Biochemist: The target is bacterial dephospho-CoA kinase: MTLEEKFRLLSEEVMKNMANPDLDLELCFPNEAEEGCEVKKYPYLRVKYVVEGHDLYEKEIDIDPEYWEKDVKDLANFVSFQIQQFMEEIDSVEYGGE

The starting antibody Fv, numbered sequentially along its heavy (HC) and light (LC) chains, is: VH: EVQLVQSGAEVKKPGASVKVSCKASGYTFTRRIMHWVRQAPGQGLEWIGGISLGLGLTFYRRKFQGRVTMTADTSTSTVYMELSSLRSEDTAVYYCARPKSKGGSSGFYWGQGTLVTVSS VL: DVQVTQSPSSLSASVGDRVTITCRSSQSLLGIKGRNALSWYLHKPGKAPQLLIYEASSRASGVPDRFSGSGSGTDFTLTISSLQPEDFATYYCQQTLNVPFTFGQGTKVEIK

Structure prediction before any mutation:
Amino acid sequence: MTLEEKFRLLSEEVMKNMANPDLDLELCFPNEAEEGCEVKKYPYLRVKYVVEGHDLYEKEIDIDPEYWEKDVKDLANFVSFQIQQFMEEIDSVEYGGE
Amino acid sequence: EVQLVQSGAEVKKPGASVKVSCKASGYTFTRRIMHWVRQAPGQGLEWIGGISLGLGLTFYRRKFQGRVTMTADTSTSTVYMELSSLRSEDTAVYYCARPKSKGGSSGFYWGQGTLVTVSS
Amino acid sequence: DVQVTQSPSSLSASVGDRVTITCRSSQSLLGIKGRNALSWYLHKPGKAPQLLIYEASSRASGVPDRFSGSGSGTDFTLTISSLQPEDFATYYCQQTLNVPFTFGQGTKVEIK
């Protein structure tokens, strides 16, 4: 499995875990200048989250080489945790803490 | 008020397992991530991992991957952390911690800590 | 992963001294709406870590005015304006921008 194939499976698994229509994921690779992607040293995920009545929020989650050997499920858990922290921070800013 | 009450101190032999509990009250248990942090003697604070009750997922720091398991019992509002194949360097105080805000940028509520001693 | 490094690792001080501790991050900690995901904790043996400062500069509830935080992005400072006997402890910075959350190595403040 190529790294590109692995990261596409990763994106699918993360979207299943999150099951959130306000999230959008975009996979960016280091050797390609794609619209909306900066050329970076390592692959990364671009996360977009829209809060109704509020702004669009974005985060980049870098997948450093130390994570390339993890299986897709473990990597998806890592990314899903990152996204949940990001969304919870946004919700805290927009709606306050408990 | 938010309270996190942990199980009592444990003494274990190398190679054994330990399961530390953290009972939560004062908030909606399933809406927050519970984190675990430890401090070994003479060492700094070290994040171990967390459990997302809302997503039903766990994430563990690479150092602990394969030896740690985090679970929850929603009927008792209790999170568990089990560490297996114990070594002397696993001797530490283990804390459960919950973010004060959802994301943790406002700090954490902490349990009182559980001393786990691993000795031959 | 994001690394945070404290300086100094230890210091000796007298009651009444001004103490300054620094924390440097390998990445910017600016997050949502420019809020820095950087906290400062006080830790004493046998007690849970105690939050002092969150979002780089906001004092936690019940924390005395002598504690202040400053900085943004990658460089942060905790200042204790006039050290009190109860302030002899180990201090940690923590980043909460990215999982895994990481702590500085700690700064032990000891009686001179």
């Amino acid at each position: 499995m190529t790294l590109e194939e692995k990261f596409r499976l990763l994106s699918e698994e993360v979207m299943k875990n999150m099951a959130n229509p306000d999230l959008d994921l975009e996979l960016c690779f280091p050797n390609e200048a794609e619209e909306g992607c900066e050329v970076k040293k390592y692959p990364y995920l671009r996360v977009k989250y829209v809060v109704e009545g509020h702004d669009l929020y974005e985060k980049e989650i870098d997948i450093d080489p130390e994570y390339w050997e993890k299986d897709v499920k473990d990597l998806a858990n890592f990314v899903s945790f990152q996204i949940q922290q990001f969304m919870e921070e946004i919700d805290s800013v927009e709606y306050g803490g408990e | 008020e938010v309270q996190l009450v942990q199980s009592g101190a444990e003494v274990k032999k190398p190679g054994a397992s330990v399961k530390v509990s953290c009972k939560a009250s004062g908030y909606t248990f399933t809406r927050r991530i519970m984190h675990w942090v430890r401090q070994a003697p003479g060492q700094g604070l070290e994040w171990i991992g967390g459990i997302s009750l809302g997503l039903g997922l766990t994430f563990y720091r690479r150092k602990f991957q394969g030896r740690v398991t985090m679970t929850a019992d929603t009927s008792t509002s209790t999170v568990y952390m089990e560490l297996s194949s114990l070594r002397s360097e696993d001797t530490a105080v283990y804390y459960c911690a919950r973010p004060k805000s959802k994301g943790g940028s406002s700090g954490f509520y902490w349990g009182q800590g559980t001393l786990v001693t691993v000795s031959s | 992963d994001v690394q945070v490094t404290q300086s100094p690792s230890s210091l000796s001080a007298s009651v009444g001294d001004r103490v300054t501790i620094t924390c440097r991050s390998s990445q910017s900690l600016l997050g949502i709406k420019g809020r820095n995901a950087l906290s400062w904790y006080l830790h004493k043996p046998g007690k849970a870590p105690q939050l002092l400062i969150y979002e780089a500069s906001s004092r936690a509830s019940g924390v005395p005015d002598r504690f202040s935080g400053s900085g943004s992005g990658t460089d942060f400072t905790l200042t204790i304006s006039s050290l009190q006997p109860e302030d002899f402890a180990t201090y940690y910075c923590q980043q909460t921008l990215n999982v895994p959350f990481t702590f500085g190595q700690g700064t032990k403040v000891e009686i001179k």

Structural biologist: All the structures and binding effects we discuss are computed predictions rather than measurements.

Biochemist: What does the swap HC S101→E do?

Structural biologist: The serine only grazes target S92. The swap is predicted to be neutral. Glutamate finds no lasting partner, which probably explains why, although HC L55 and L57 pick up contacts with target S80 and N77. The starting design remains our baseline.

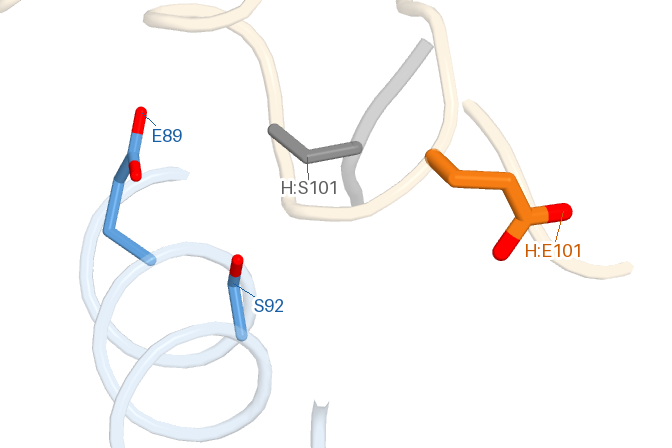
HC S101→E is shown with the old side chain in gray, the new one in orange, and target E89 and S92 in blue. Here and below, any dashes link polar atoms that lie close in one sampled model; only those that persist from model to model count as bonds in the text.

Biochemist: What about HC R32→Q with HC S52→N?

Structural biologist: The arginine forms a salt bridge with target E98, while the serine rests against target F81 and hydrogen-bonds to Q84. Predicted affinity holds level. Glutamine makes no stable contact and asparagine only faint ones, so the original interactions appear dispensable.

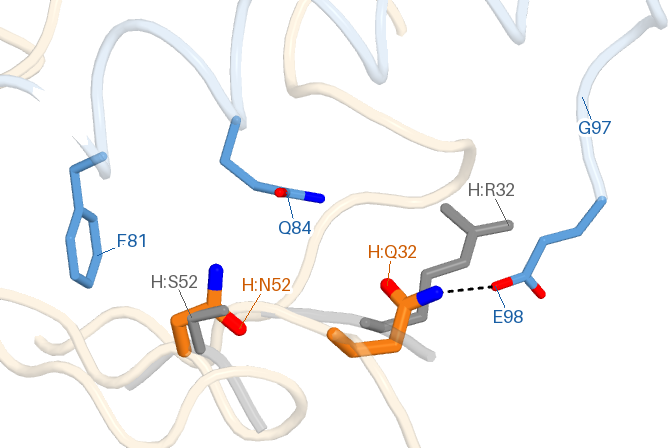
HC R32→Q and S52→N appear with target F81, Q84, G97 and E98.

Biochemist: And HC Y27→N with LC F101→N?

Structural biologist: The tyrosine brushes target E98, and the phenylalanine, in CDR-L3, lies against target Q85. Predicted affinity rises, making this the baseline. HC N27 has no stable contact, but LC N101 and the LC L97 backbone now hydrogen-bond to target Q85. A polar partner plausibly suits that amide better than a ring does, though neither swap is tested alone.

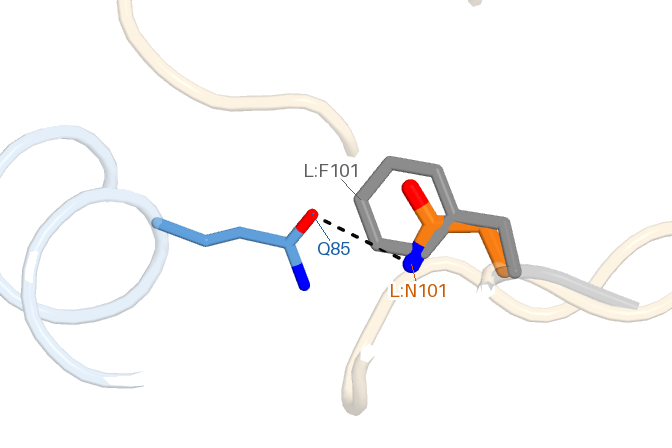
LC F101→N is shown beside target Q85.

Biochemist: How does HC R32→Y fare on that baseline?

Structural biologist: The arginine still pairs with target E98. Replacing it is predicted to be neutral. Tyrosine merely skims target Q84, again suggesting that the salt bridge contributes little.

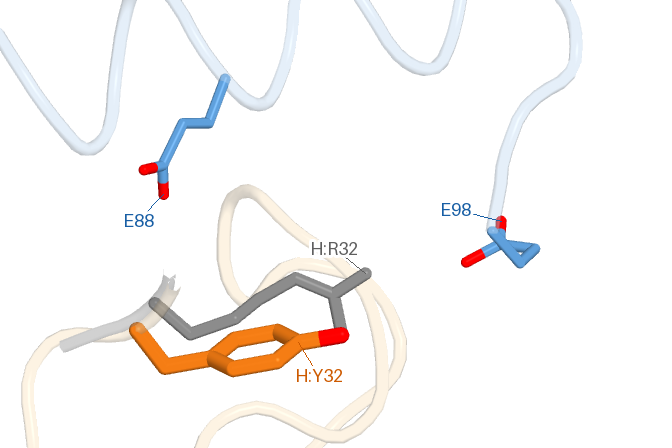
HC R32→Y is drawn with target E88 and E98.

Biochemist: Suppose the variant has HC R31→G and LC R35→N.

Structural biologist: HC R31 lightly touches target Q84 and E88, and LC R35 leans on target V93. Predicted affinity falls. Glycine makes no steady contact, and asparagine trades target V93 for a hydrogen bond to E89. Removing positive charges near an acidic helix may be the cost, but I cannot separate the swaps.

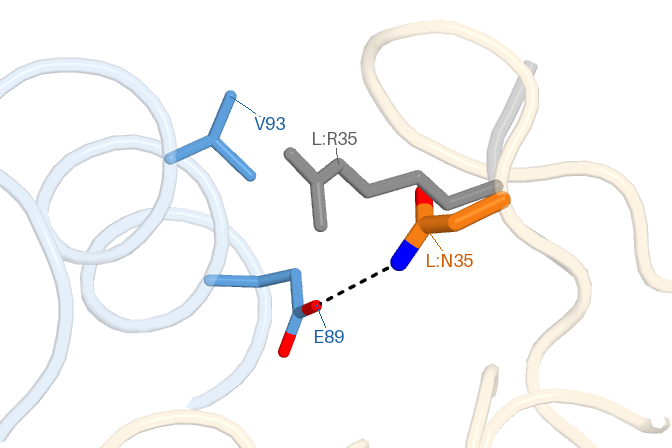
LC R35→N appears with target E89 and V93.

Biochemist: What if HC R32→Y comes with HC I33→F?

Structural biologist: Next to the arginine's bridge to target E98, the isoleucine in CDR-H1 sits against target F81 and Q84. The pair is predicted to be deleterious. Phenylalanine keeps those partners and adds target Q85. Since the tyrosine alone is neutral, suspicion falls on the phenylalanine, perhaps too bulky here despite its extra reach.

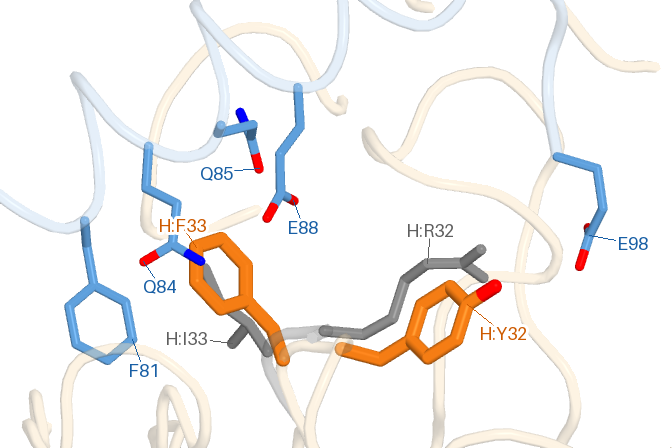
HC R32→Y and I33→F are shown with target F81, Q84, Q85, E88 and E98.

Biochemist: How about HC S105→H with LC R35→M?

Structural biologist: The serine hydrogen-bonds to target E89, and the arginine contacts target V93. Predicted affinity is essentially unchanged. Histidine preserves the hydrogen bond and methionine the packing, so a long nonpolar side chain may serve as well as arginine at LC 35.

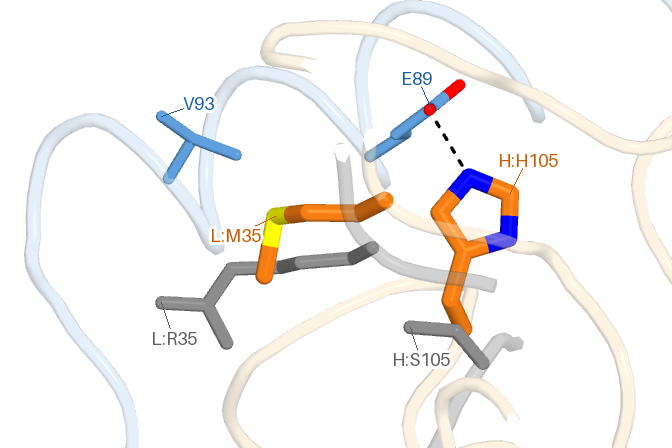
HC S105→H and LC R35→M are drawn with target E89 and V93.

Biochemist: What happens with HC G50→H and HC G103→L?

Structural biologist: Both glycines make only glancing contacts, the first with target F81 and the second with target E88, E89 and S92. Predicted affinity falls sharply. The complex cannot be modelled reliably, so there are no new contacts to interpret. Crowding at either site is only a guess.

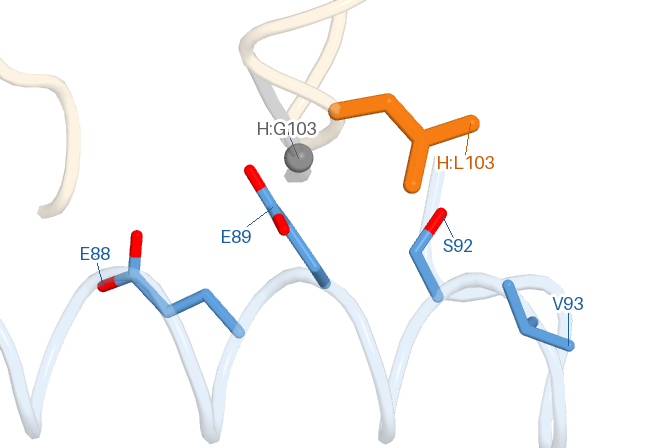
HC G103→L appears with target E88, E89, S92 and V93.

Biochemist: And HC G50→W with HC T58→N?

Structural biologist: In CDR-H2, the glycine lies just within reach of target F81, and the threonine's backbone hydrogen-bonds to target N77. This variant is predicted to be strongly deleterious. Tryptophan meets target F81 and the backbone bond survives, while HC R32 loses its salt bridge. That hardly explains so large a drop, but both variants that enlarge HC G50 suffer, suggesting limited room.

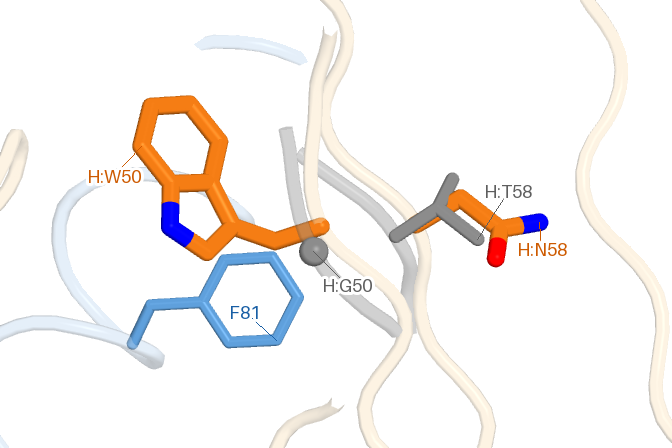
HC G50→W and T58→N are shown with target F81.

Biochemist: What do HC G103→P and LC I32→V do?

Structural biologist: The glycine skirts target E88, E89 and S92. The isoleucine, in CDR-L1, nestles among target Y57, F86, E89, I90 and V93. The prediction is neutral. Valine covers the same largely hydrophobic patch, and proline reaches target G96. CDR-H3 loses its hydrogen bonds to target E89, but the valine backbone bonds there, perhaps compensating.

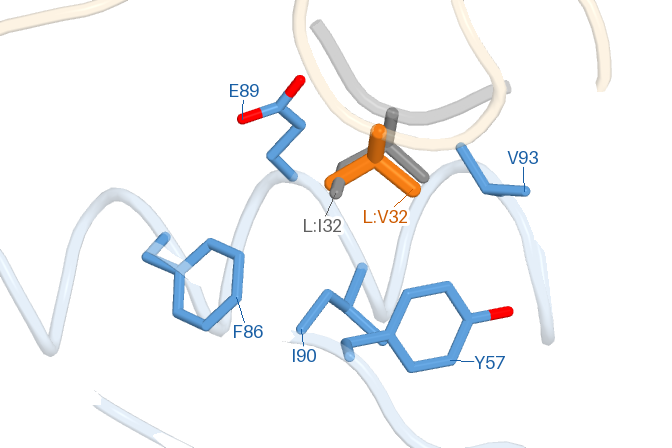
LC I32→V is drawn with target Y57, F86, E89, I90 and V93.

Biochemist: Take LC R35→K with LC L97→Y.

Structural biologist: The arginine lies against target V93, and the leucine's backbone hydrogen-bonds to target K59 and Q85. Predicted affinity stays about the same. Lysine lets go of the target, while tyrosine retains the backbone bonds, which presumably depend little on the side chain.

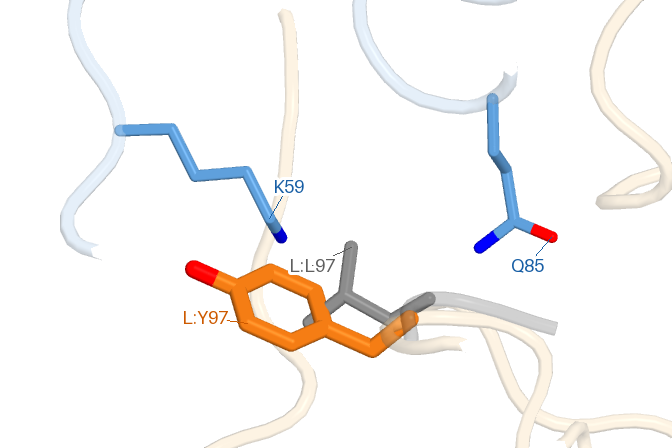
LC L97→Y appears with target K59 and Q85.

Biochemist: What about HC I33→V with LC I32→T?

Structural biologist: The HC isoleucine contacts target F81 and Q84, and the LC isoleucine occupies that hydrophobic patch. Together the swaps are predicted to be deleterious. Valine keeps only target F81, and threonine only target Y57 and V93. Thinner packing is the likely cause, and threonine's hydroxyl may suit the patch poorly, but either swap could be responsible.

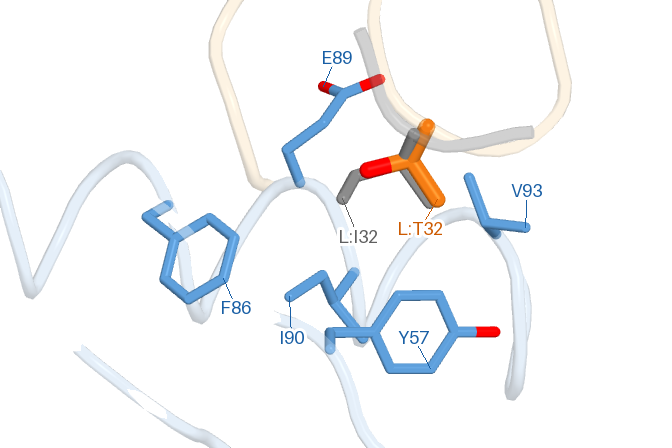
LC I32→T is shown with target Y57, F86, E89, I90 and V93.

Biochemist: And HC K100→R with LC A37→L?

Structural biologist: The lysine grazes target E98, and the alanine, in CDR-L1, has no regular partner. This variant is predicted to be beneficial and becomes the baseline. Arginine makes no stable contact, whereas leucine reaches target E89, which also gains a hydrogen bond from the LC I32 backbone. CDR-H3's hydrogen bonds to that glutamate disappear, as does the HC R32 salt bridge. New packing along the glutamate may outweigh those losses, though leucine's share is not isolated.

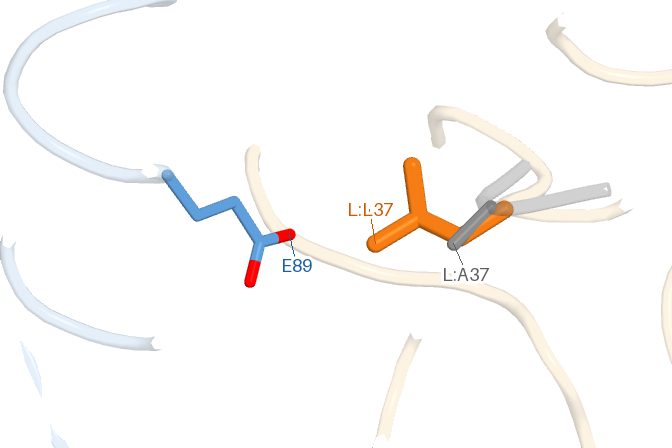
LC A37→L is drawn beside target E89.

Biochemist: How do HC L55→R and LC V99→H compare with that?

Structural biologist: The leucine touches target M18, S80 and Q84. The valine sits against target F81, Q82 and Q85, with a backbone hydrogen bond to Q82. Predicted affinity falls. Arginine hydrogen-bonds to target Q84 and the M18 backbone but loses S80, while histidine gains target F78 and loses Q85. At either site, the new contacts may not repay the cost of burying a polar group.

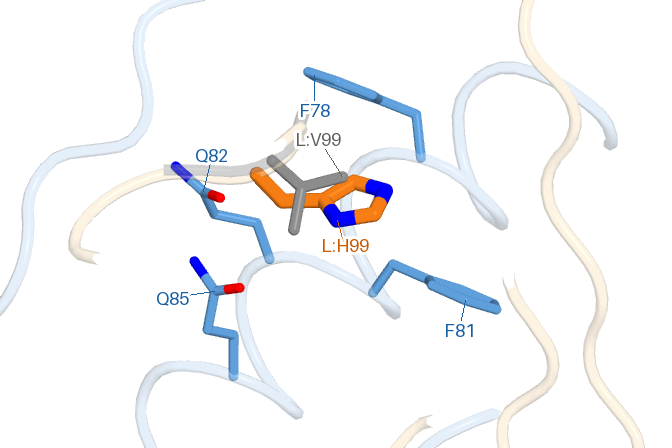
LC V99→H appears with target F78, F81, Q82 and Q85.

Biochemist: What of HC I33→L with LC V99→Q?

Structural biologist: The isoleucine meets target F81 and Q84, and the valine target F81, Q82 and Q85. These swaps are predicted to be neutral. Leucine preserves the isoleucine's contacts. Glutamine keeps the backbone bond, lies against target F78, F81 and Q85, and hydrogen-bonds to Q85, so LC 99 seems to accept a polar residue that fits.

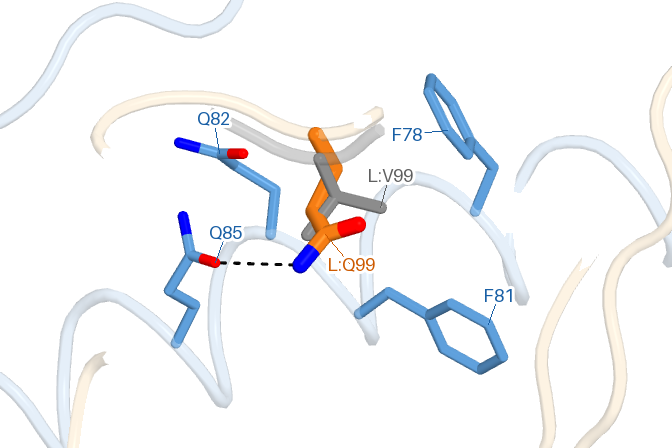
LC V99→Q is shown with target F78, F81, Q82 and Q85.

Biochemist: What does HC T58→N do alone?

Structural biologist: The threonine's backbone bonds to target N77. Predicted affinity hardly moves. Asparagine only brushes target N77 and F81, so that bond seems expendable. This points to HC G50→W as the source of the earlier large drop, although the baseline has since changed.

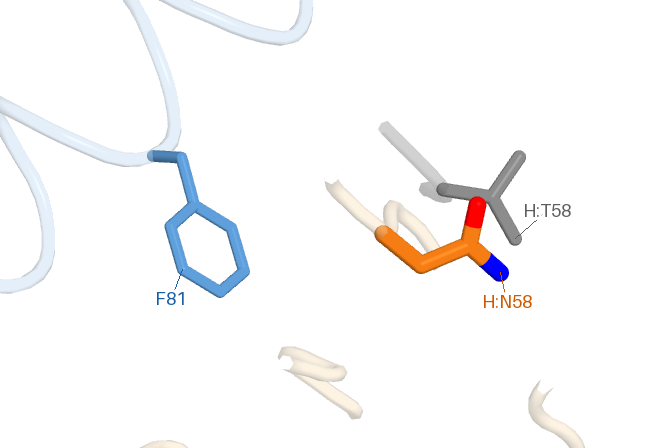
HC T58→N is drawn with target F81.

Biochemist: And HC P99→L?

Structural biologist: This CDR-H3 proline has no persistent contact with the target. Predicted affinity rises, and the swap joins the baseline. Leucine settles against target Q85, and HC R32 forms a salt bridge with target E88. The gain belongs to this swap, probably through filling unused space or relaxing the loop's backbone.

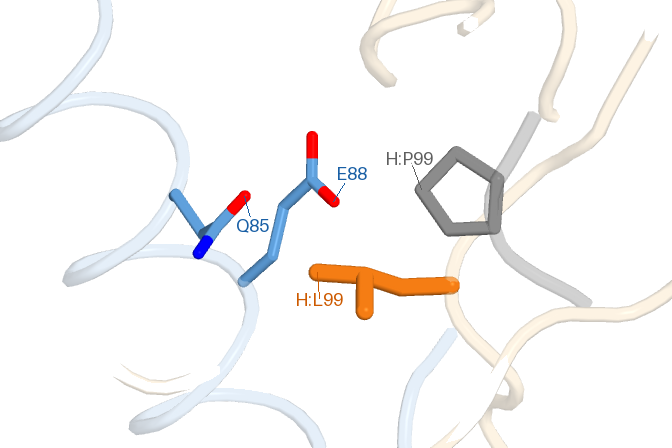
HC P99→L appears with target Q85 and E88.

Biochemist: What about HC L57→I?

Structural biologist: The leucine, in CDR-H2, rests on target N17. The swap is predicted to be neutral, so the baseline stands. Isoleucine shifts to target N77, S80 and F81, apparently exchanging one adequate packing arrangement for another.

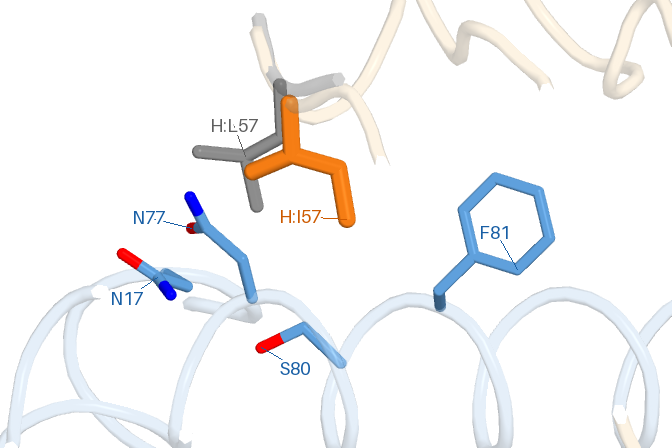
HC L57→I is shown with target N17, N77, S80 and F81.

Biochemist: Which design ranks highest overall?

Structural biologist: The one carrying HC Y27→N, P99→L and K100→R, with LC A37→L and F101→N. Its modelled interface is confident, and its predicted affinity is far above that of the start.

Its sequence is: VH: EVQLVQSGAEVKKPGASVKVSCKASGNTFTRRIMHWVRQAPGQGLEWIGGISLGLGLTFYRRKFQGRVTMTADTSTSTVYMELSSLRSEDTAVYYCARLRSKGGSSGFYWGQGTLVTVSS VL: DVQVTQSPSSLSASVGDRVTITCRSSQSLLGIKGRNLLSWYLHKPGKAPQLLIYEASSRASGVPDRFSGSGSGTDFTLTISSLQPEDFATYYCQQTLNVPNTFGQGTKVEIK

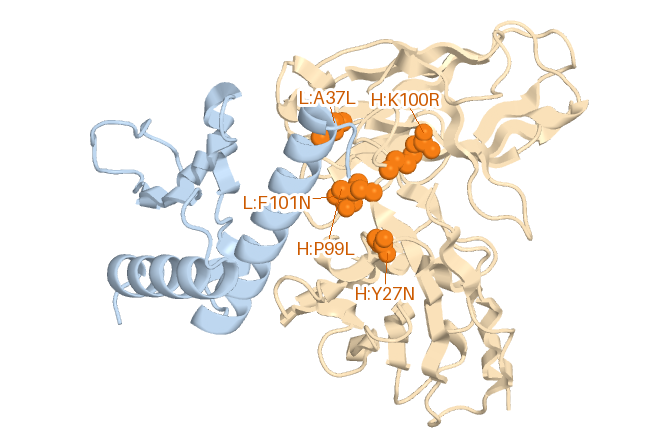
The whole final complex shows the target in pale blue and the binder in pale orange, with side chains that differ from the start as orange spheres.

Biochemist: So what does this target want from a binder?

Structural biologist: The predictions favor close packing along the target's helical face from F81 to V93, especially at Q85 and E89. Leucine at HC 99 has the cleanest support. Asparagine at LC 101, hydrogen-bonding to target Q85, and leucine at LC 37, against target E89, also look favorable, though each arrives with a second swap.

They also favor keeping isoleucine or leucine at HC 33, isoleucine or valine at LC 32, leucine at HC 55, valine or glutamine at LC 99, and a long side chain at LC 35. The salt bridge to target E98 appears optional.

Above all, the predictions argue against bulk at HC G50. An aromatic ring at HC 33 also looks unfavorable, as, less certainly, do threonine at LC 32, arginine at HC 55 and histidine at LC 99. Added contacts seem to help only where the side chain fits the space available.